The target was a DUF4242 domain-containing protein from a Chloroflexota bacterium.

Target sequence: MARFMCESYPIGIERNQLAATVDNAREIAAEMRAAGVLVNLLSSTFVPADDALFCVVEAPSDAEVISLGKRSGLQFAHVVEAFDVSTEAQTSRRE

Starting minibinder sequence: NKKKKEENKEENKEEIEKLKEMIQLLYQLQQKLLEEKQEIKKKKGGKSKEDIEKIRKLKEIMEALRSMMRALVRRIQELRKKQ

Predicted structure:
């Protein structure tokens, strides 16, 4: 399993509509998992200054990520492998 | 002049829609290049030196497409700011 940073440009979409699109993408990911395709939408963050939506997706390869994007309507214009630099052993951040 | 301002707003709206169409075309091209890359990765017999170089060139083209899409998004932002 790897993590991917996925970049979309939802130009002209209101925040409520964007939230609904992301919720739909989570439902589609669940349908894909039920069919044996291991894909998880871990997070989504909209950056207004860039009109860019950044999604972190976990999957075995970028092929599953691309499929999620196509099925959900999240038009991923950029998909690259990524990792969380703030996580040392995926332990609590209480320190 | 209210009438001139309304005409400029309509022209900006038309330009924004044209820019969105260009972004969509670049996205479609990028998806086609991703498919070509995946076909090379599926080849039986492993990856030849030519296959590795083709994957490198596809990656370079896809990075250029991303840069072009970002420039179009910035242009849309500029047009919205003028309204």
């Amino acid at each position: 399993m790897a993590r991917f940073m996925c970049e979309s440009y939802p130009i002209g979409i209101e925040r409520n509509q964007l939230a609904a699109t992301v919720d739909n993408a989570r439902e589609i990911a669940a349908e894909m998992r039920a069919a044996g395709v291991l894909v998880n939408l871990l997070s989504s963050t909209f950056v207004p200054a860039d009109d860019a939506l950044f999604c972190v997706v976990e999957a075995p390869s970028d092929a599953e990520v691309i499929s999620l994007g196509k099925r959900s309507g999240l038009q991923f214009a950029h998909v690259v492998e990524a990792f969380d630099v703030s996580t040392e052993a995926q332990t609590s951040r209480r320190e | 002049n209210k009438k001139k301002k309304e005409e400029n707003k309509e022209e900006n709206k038309e330009e924004i829609e044209k820019l969105k169409e260009m972004i969509q075309l670049l996205y479609q091209l990028q998806q086609k290049l991703l498919e070509e890359k995946q076909e090379i990765k599926k080849k039986k017999g492993g990856k030849s030196k030519e296959d590795i170089e083709k994957i490198r060139k596809l990656k370079e083209i896809m990075e250029a497409l991303r840069s072009m899409m970002r420039a179009l998004v910035r242009r849309i932002q500029e047009l919205r700011k003028k309204q």

All structures and outcomes here were computed, with nothing measured in the lab.

In trial 1, serine in place of the binder's Tyr27 and methionine in place of Glu35 were predicted to make it bind worse than the reference, the best design so far. Tyr27 had packed against target Gln75 and Phe76, and Glu35 had formed a salt bridge with target Lys70. The variant could not be placed reliably, but serine lacks the ring and methionine the charge.

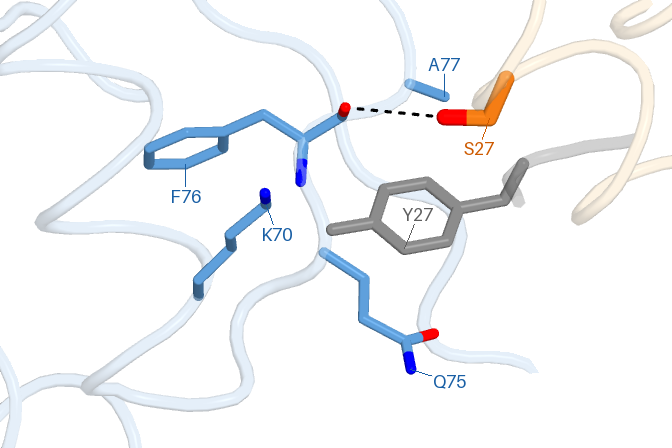
Serine in place of Tyr27 near target Gln75 and Phe76, with the old side chain gray, the new orange and the target blue. Throughout, dashed lines are the polar contacts of just the one model drawn; only those that persist from model to model count as bonds in the text.

With tyrosine in place of Arg66 and isoleucine in place of Arg70, the trial 2 binder fell far below the reference in predicted binding. These second-helix arginines had paired with target Glu7 and Asp50 and rested on target His78 and Tyr9, respectively. Losing both charges may have mattered, though the new pose was uncertain.

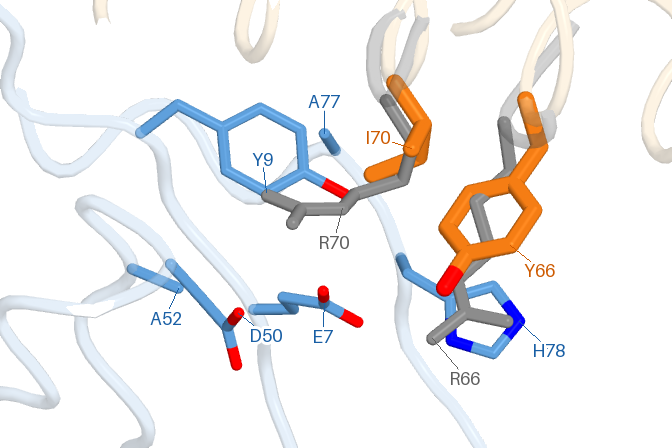
Tyrosine in place of Arg66 and isoleucine in place of Arg70, overlaid on the earlier pose near target Glu7 and Asp50.

In trial 3, aspartate in place of Tyr27, phenylalanine in place of Gln31 and alanine in place of Arg70 made modelled binding much weaker. No dependable pose emerged. Gln31 had only grazed the target, so the lost ring and salt bridge were plausible causes.

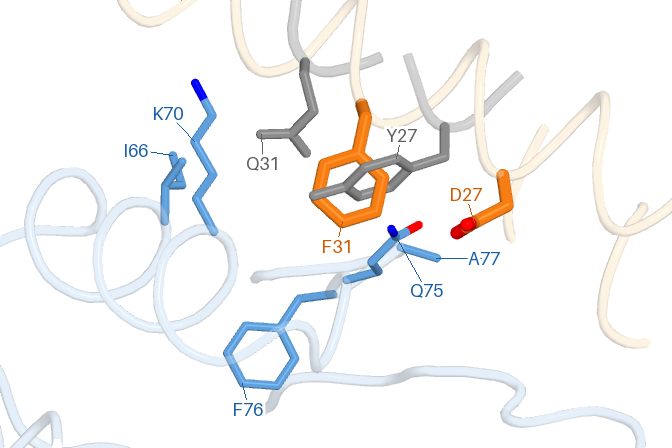
Aspartate in place of Tyr27 and phenylalanine in place of Gln31, near target Ile66 and Phe76.

Trial 4 put tryptophan in place of Tyr27 and methionine in place of Gln77, and predicted affinity decreased. Gln77 had hydrogen-bonded to target Asp51 and the backbone of target Ala49, a role methionine fills poorly. Whether the larger ring fitted remained unresolved.

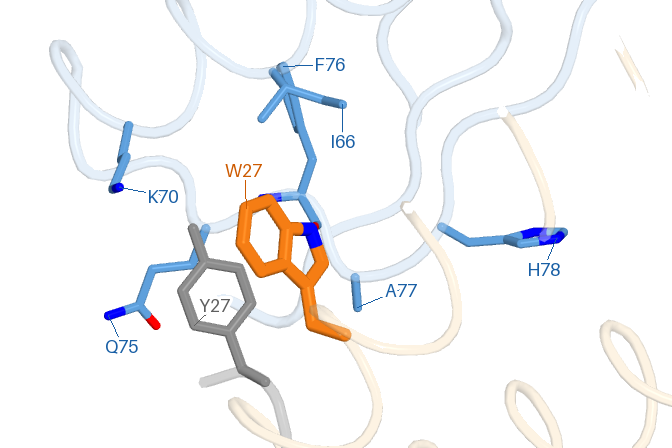
Tryptophan in place of Tyr27, near target Gln75 and Phe76.

Versus the reference, trial 5's variant, with proline in place of Gln31, threonine in place of Arg70 and glutamate in place of Gln77, was probably a far weaker binder. Its placement was unreliable. Proline may have disrupted the first helix, while the other mutations removed positive charge and added negative charge near target Asp50 and Asp51.

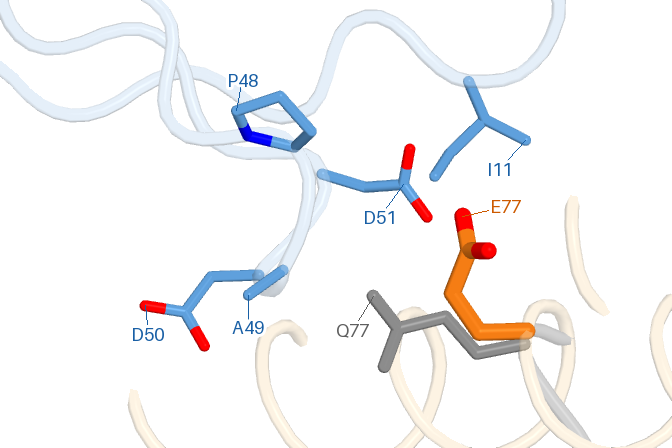
Glutamate in place of Gln77, overlaid on the earlier pose near target Asp50 and Asp51.

Under trial 6's glycine in place of Lys20, serine in place of Tyr27 and lysine in place of Arg66, computed binding was worse. Position 66 kept its charge, but the side chains that had covered target Ile11, Gln75 and Phe76 were stripped back. No trustworthy pose showed which mattered.

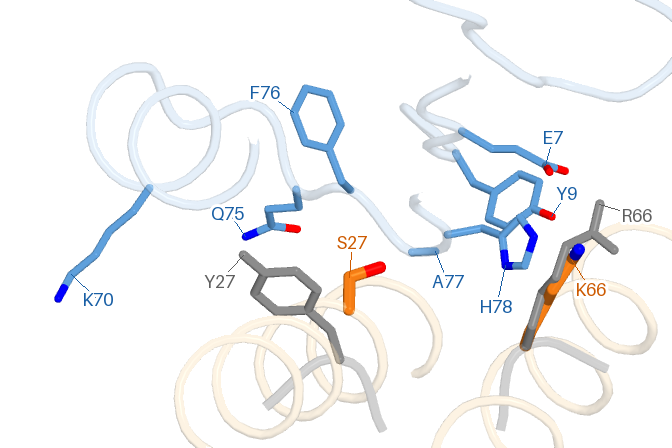
Lysine in place of Arg66 and serine in place of Tyr27, near target Glu7 and Phe76.

In trial 7, asparagine in place of Arg70 and threonine in place of Val73 were predicted to make the design bind far worse. Val73 had packed against target Tyr9 and Ile11. The pose was uncertain, but a hydroxyl presumably suited that hydrophobic patch poorly, and asparagine could not replace the salt bridge.

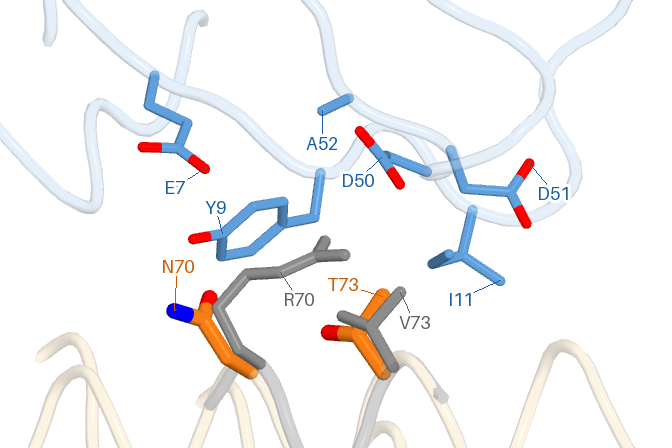
Asparagine in place of Arg70 and threonine in place of Val73, overlaid on the earlier pose near target Tyr9 and Ile11.

With glutamate in place of both Arg66 and Arg70, the trial 8 binder greatly underperformed the reference in the prediction. It found no convincing pose, consistent with repulsion from the arginines' former partners, target Glu7 and Asp50.

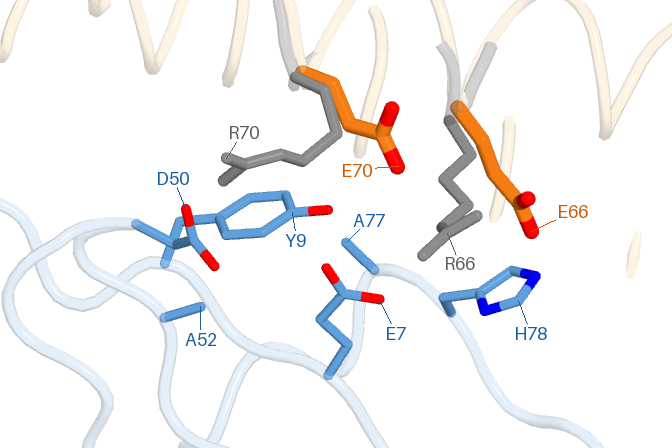
Glutamate in place of Arg66 and Arg70, overlaid on the earlier pose near target Glu7 and Asp50.

In trial 9, methionine in place of Gln38, phenylalanine in place of Arg70 and proline in place of Arg80 made modelled binding weaker. The variant, which could not be positioned with confidence, gave up the groups that had bonded to target Asp62 and Asp50. Arg80 had made little contact, but proline may have distorted the helix end.

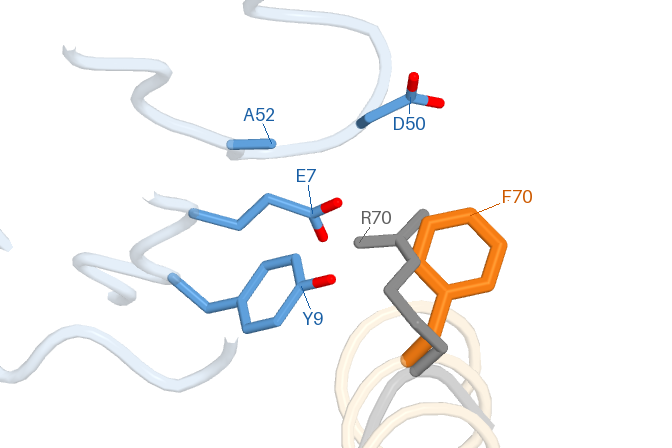
Phenylalanine in place of Arg70, near target Tyr9 and Asp50.

Trial 10 put asparagine in place of Gln30 and valine in place of Leu34, and predicted affinity increased. This variant became the reference. Valine still packed against target Ile66, while asparagine only skimmed target Ala77, whose backbone Gln30 had hydrogen-bonded. These contacts did not explain the gain.

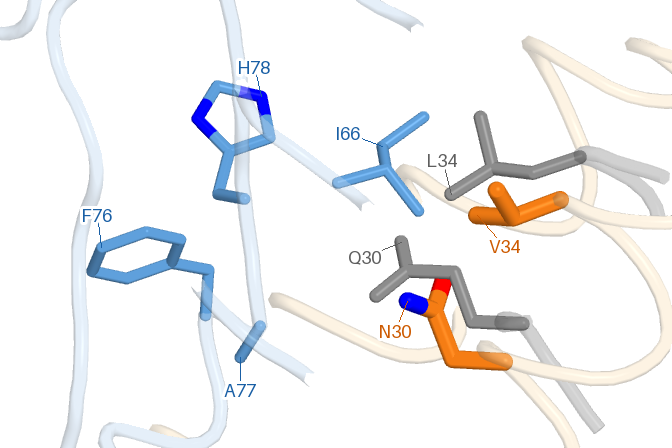
Asparagine in place of Gln30 and valine in place of Leu34, near target Ile66 and Ala77.

Versus that reference, trial 11's variant, with alanine in place of Lys20, serine in place of Val34 and tyrosine in place of Arg66, was probably the stronger binder, and it was carried forward. Alanine and serine loosened contact with target Ile11 and Ile66. Tyrosine traded the salt bridge to target Glu7 for a hydrogen bond and packed against both Glu7 and His78. It had also appeared in trial 2, suggesting that its value depended on the surrounding residues.

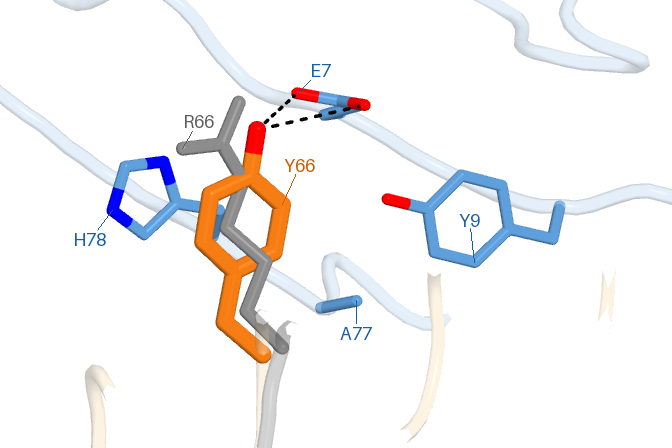
Tyrosine in place of Arg66, near target Glu7 and His78.

Under trial 12's phenylalanine in place of Gln31 and lysine in place of Arg70, computed binding was better, and both were kept. Glutamine had merely brushed target Ile66, whereas the ring packed against it and target Lys70, probably burying more nonpolar surface. The binder's Arg70 had by then made only faint contacts; its replacement stayed positive and lay against target Tyr9.

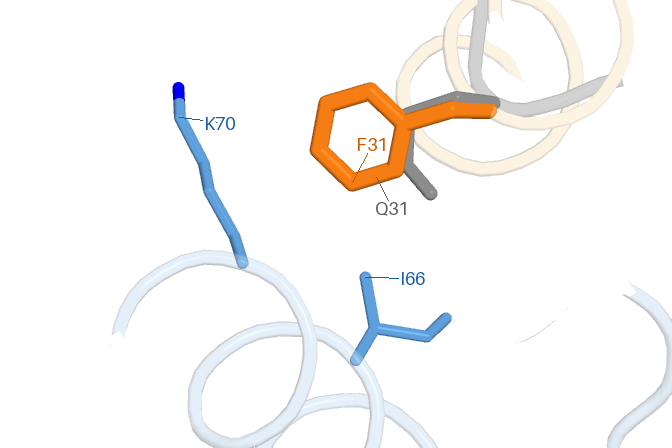
Phenylalanine in place of Gln31, near target Ile66 and Lys70.

In trial 13, leucine in place of Ala20 and methionine in place of Tyr66 were predicted to make the design bind far worse. No reliable pose remained. Methionine lacked the ring and hydroxyl that had engaged target Glu7 and His78, and leucine added bulk near target Ile11.

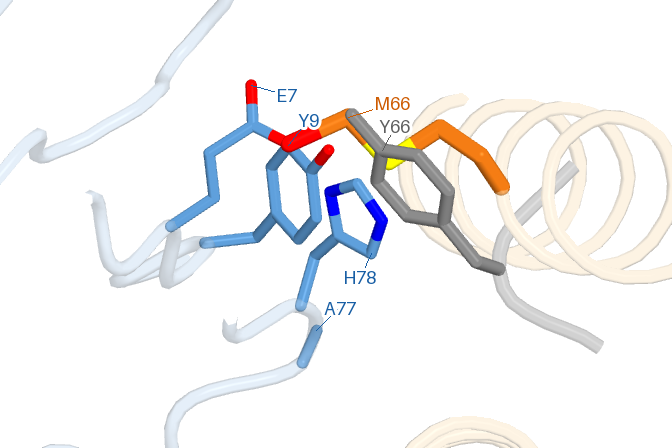
Methionine in place of Tyr66, near target Glu7 and His78.

With arginine in place of Tyr27 and methionine in place of the binder's Lys70, trial 14 fell well short of the reference in predicted binding. The old residues had packed against target Gln75, Phe76 and Tyr9. The new pose was uncertain, but arginine may have fitted poorly, and position 70 again lost its charge.

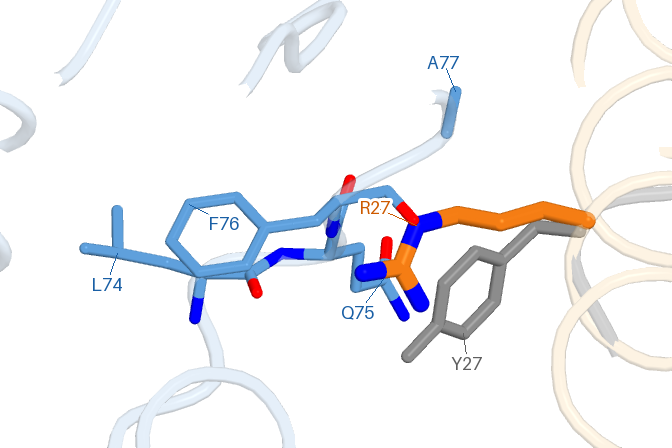
Arginine in place of Tyr27, overlaid on the earlier pose near target Gln75 and Phe76.

In trial 15, asparagine in place of Gln24, glutamine in place of Tyr27 and valine in place of Gln38 made modelled binding stronger, giving a new reference. Gln27 packed against target Ser8, Tyr9, Gln75 and Ala77 and hydrogen-bonded to the Tyr9 backbone, perhaps helped by its slim, flexible shape. Positions 24 and 38 lost hydrogen bonds to target Gln75 and Asp62, though valine packed against target Asp62, Ala63 and Ile66. The binder's Ile23 and Phe31 gained contacts while its Lys70 and Ile76 lost theirs, suggesting a shift toward the first helix.

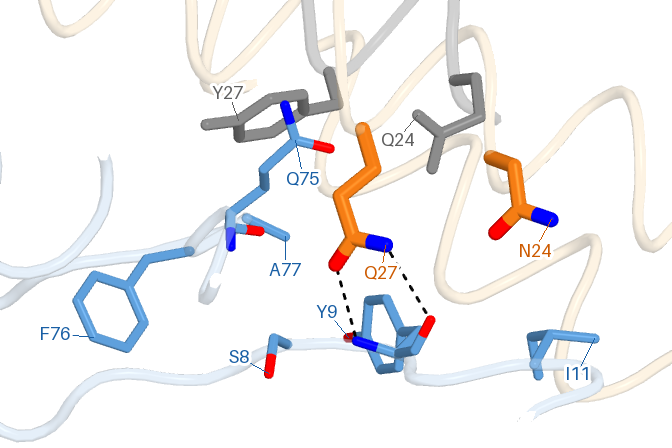
Glutamine in place of Tyr27 and asparagine in place of Gln24, near target Tyr9 and Gln75.

Trial 16 put aspartate in place of Glu15, methionine in place of Phe31 and isoleucine in place of Tyr66, and predicted affinity decreased sharply. Position 15 made no lasting contact either way. Methionine kept target Lys70 and Gln75 but lost Ile66, Gly69 and Phe76; isoleucine kept target His78 but lost Glu7. The binder's Val38 also loosened, and a new salt bridge from its Lys70 to target Glu7 apparently could not compensate.

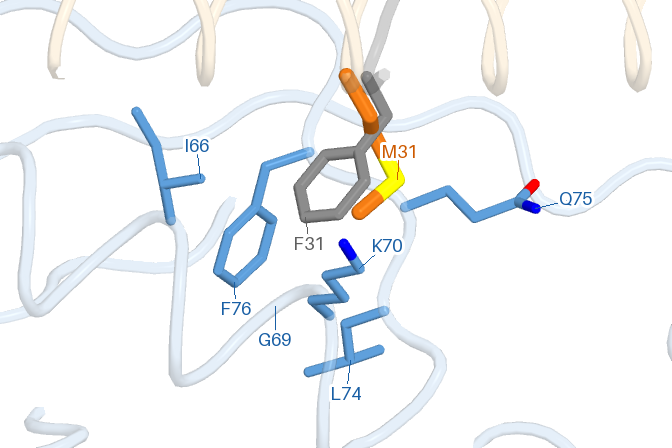
Methionine in place of Phe31, near target Ile66, Lys70 and Phe76.

The best design came from trial 15 and combined the mutations of trials 10, 11, 12 and 15. Its predicted binding was far better than the start's, with a confidently modelled interface.

Final sequence: NKKKKEENKEENKEEIEKLAEMINLLQQLNFKLSEEKVEIKKKKGGKSKEDIEKIRKLKEIMEALYSMMKALVRRIQELRKKQ

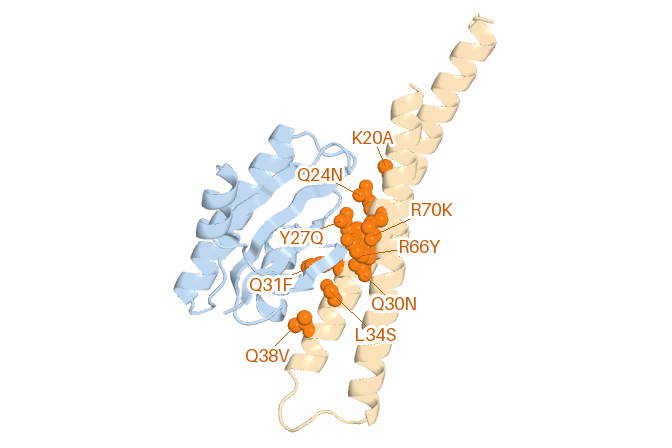
The final complex, with the target pale blue, the binder pale orange and the mutated side chains as orange spheres.

Mutations always came in groups, so no single one earned the credit. On the binder's first helix, the predictions favored an aromatic ring at 31 against target Ile66, Gly69 and Phe76, and glutamine at 27 reaching the target Tyr9 backbone. Compact residues suited 20, 30, 34 and 38, while Glu35 and Lys41 paired with target Lys70 and Asp62.

On the second helix, they favored tyrosine at 66 against target Glu7 and His78, hydrophobic Met69 and Val73 over target Tyr9, and Gln77 and Arg80 as polar partners for target Asp51. Every variant without a positive charge at binder position 70 fared worse, although that residue made no firm contact in the final model. The predictions also argued against acidic residues facing target Glu7, Asp50 and Asp51, prolines within the helices, and giving up the rings at 31 and 66.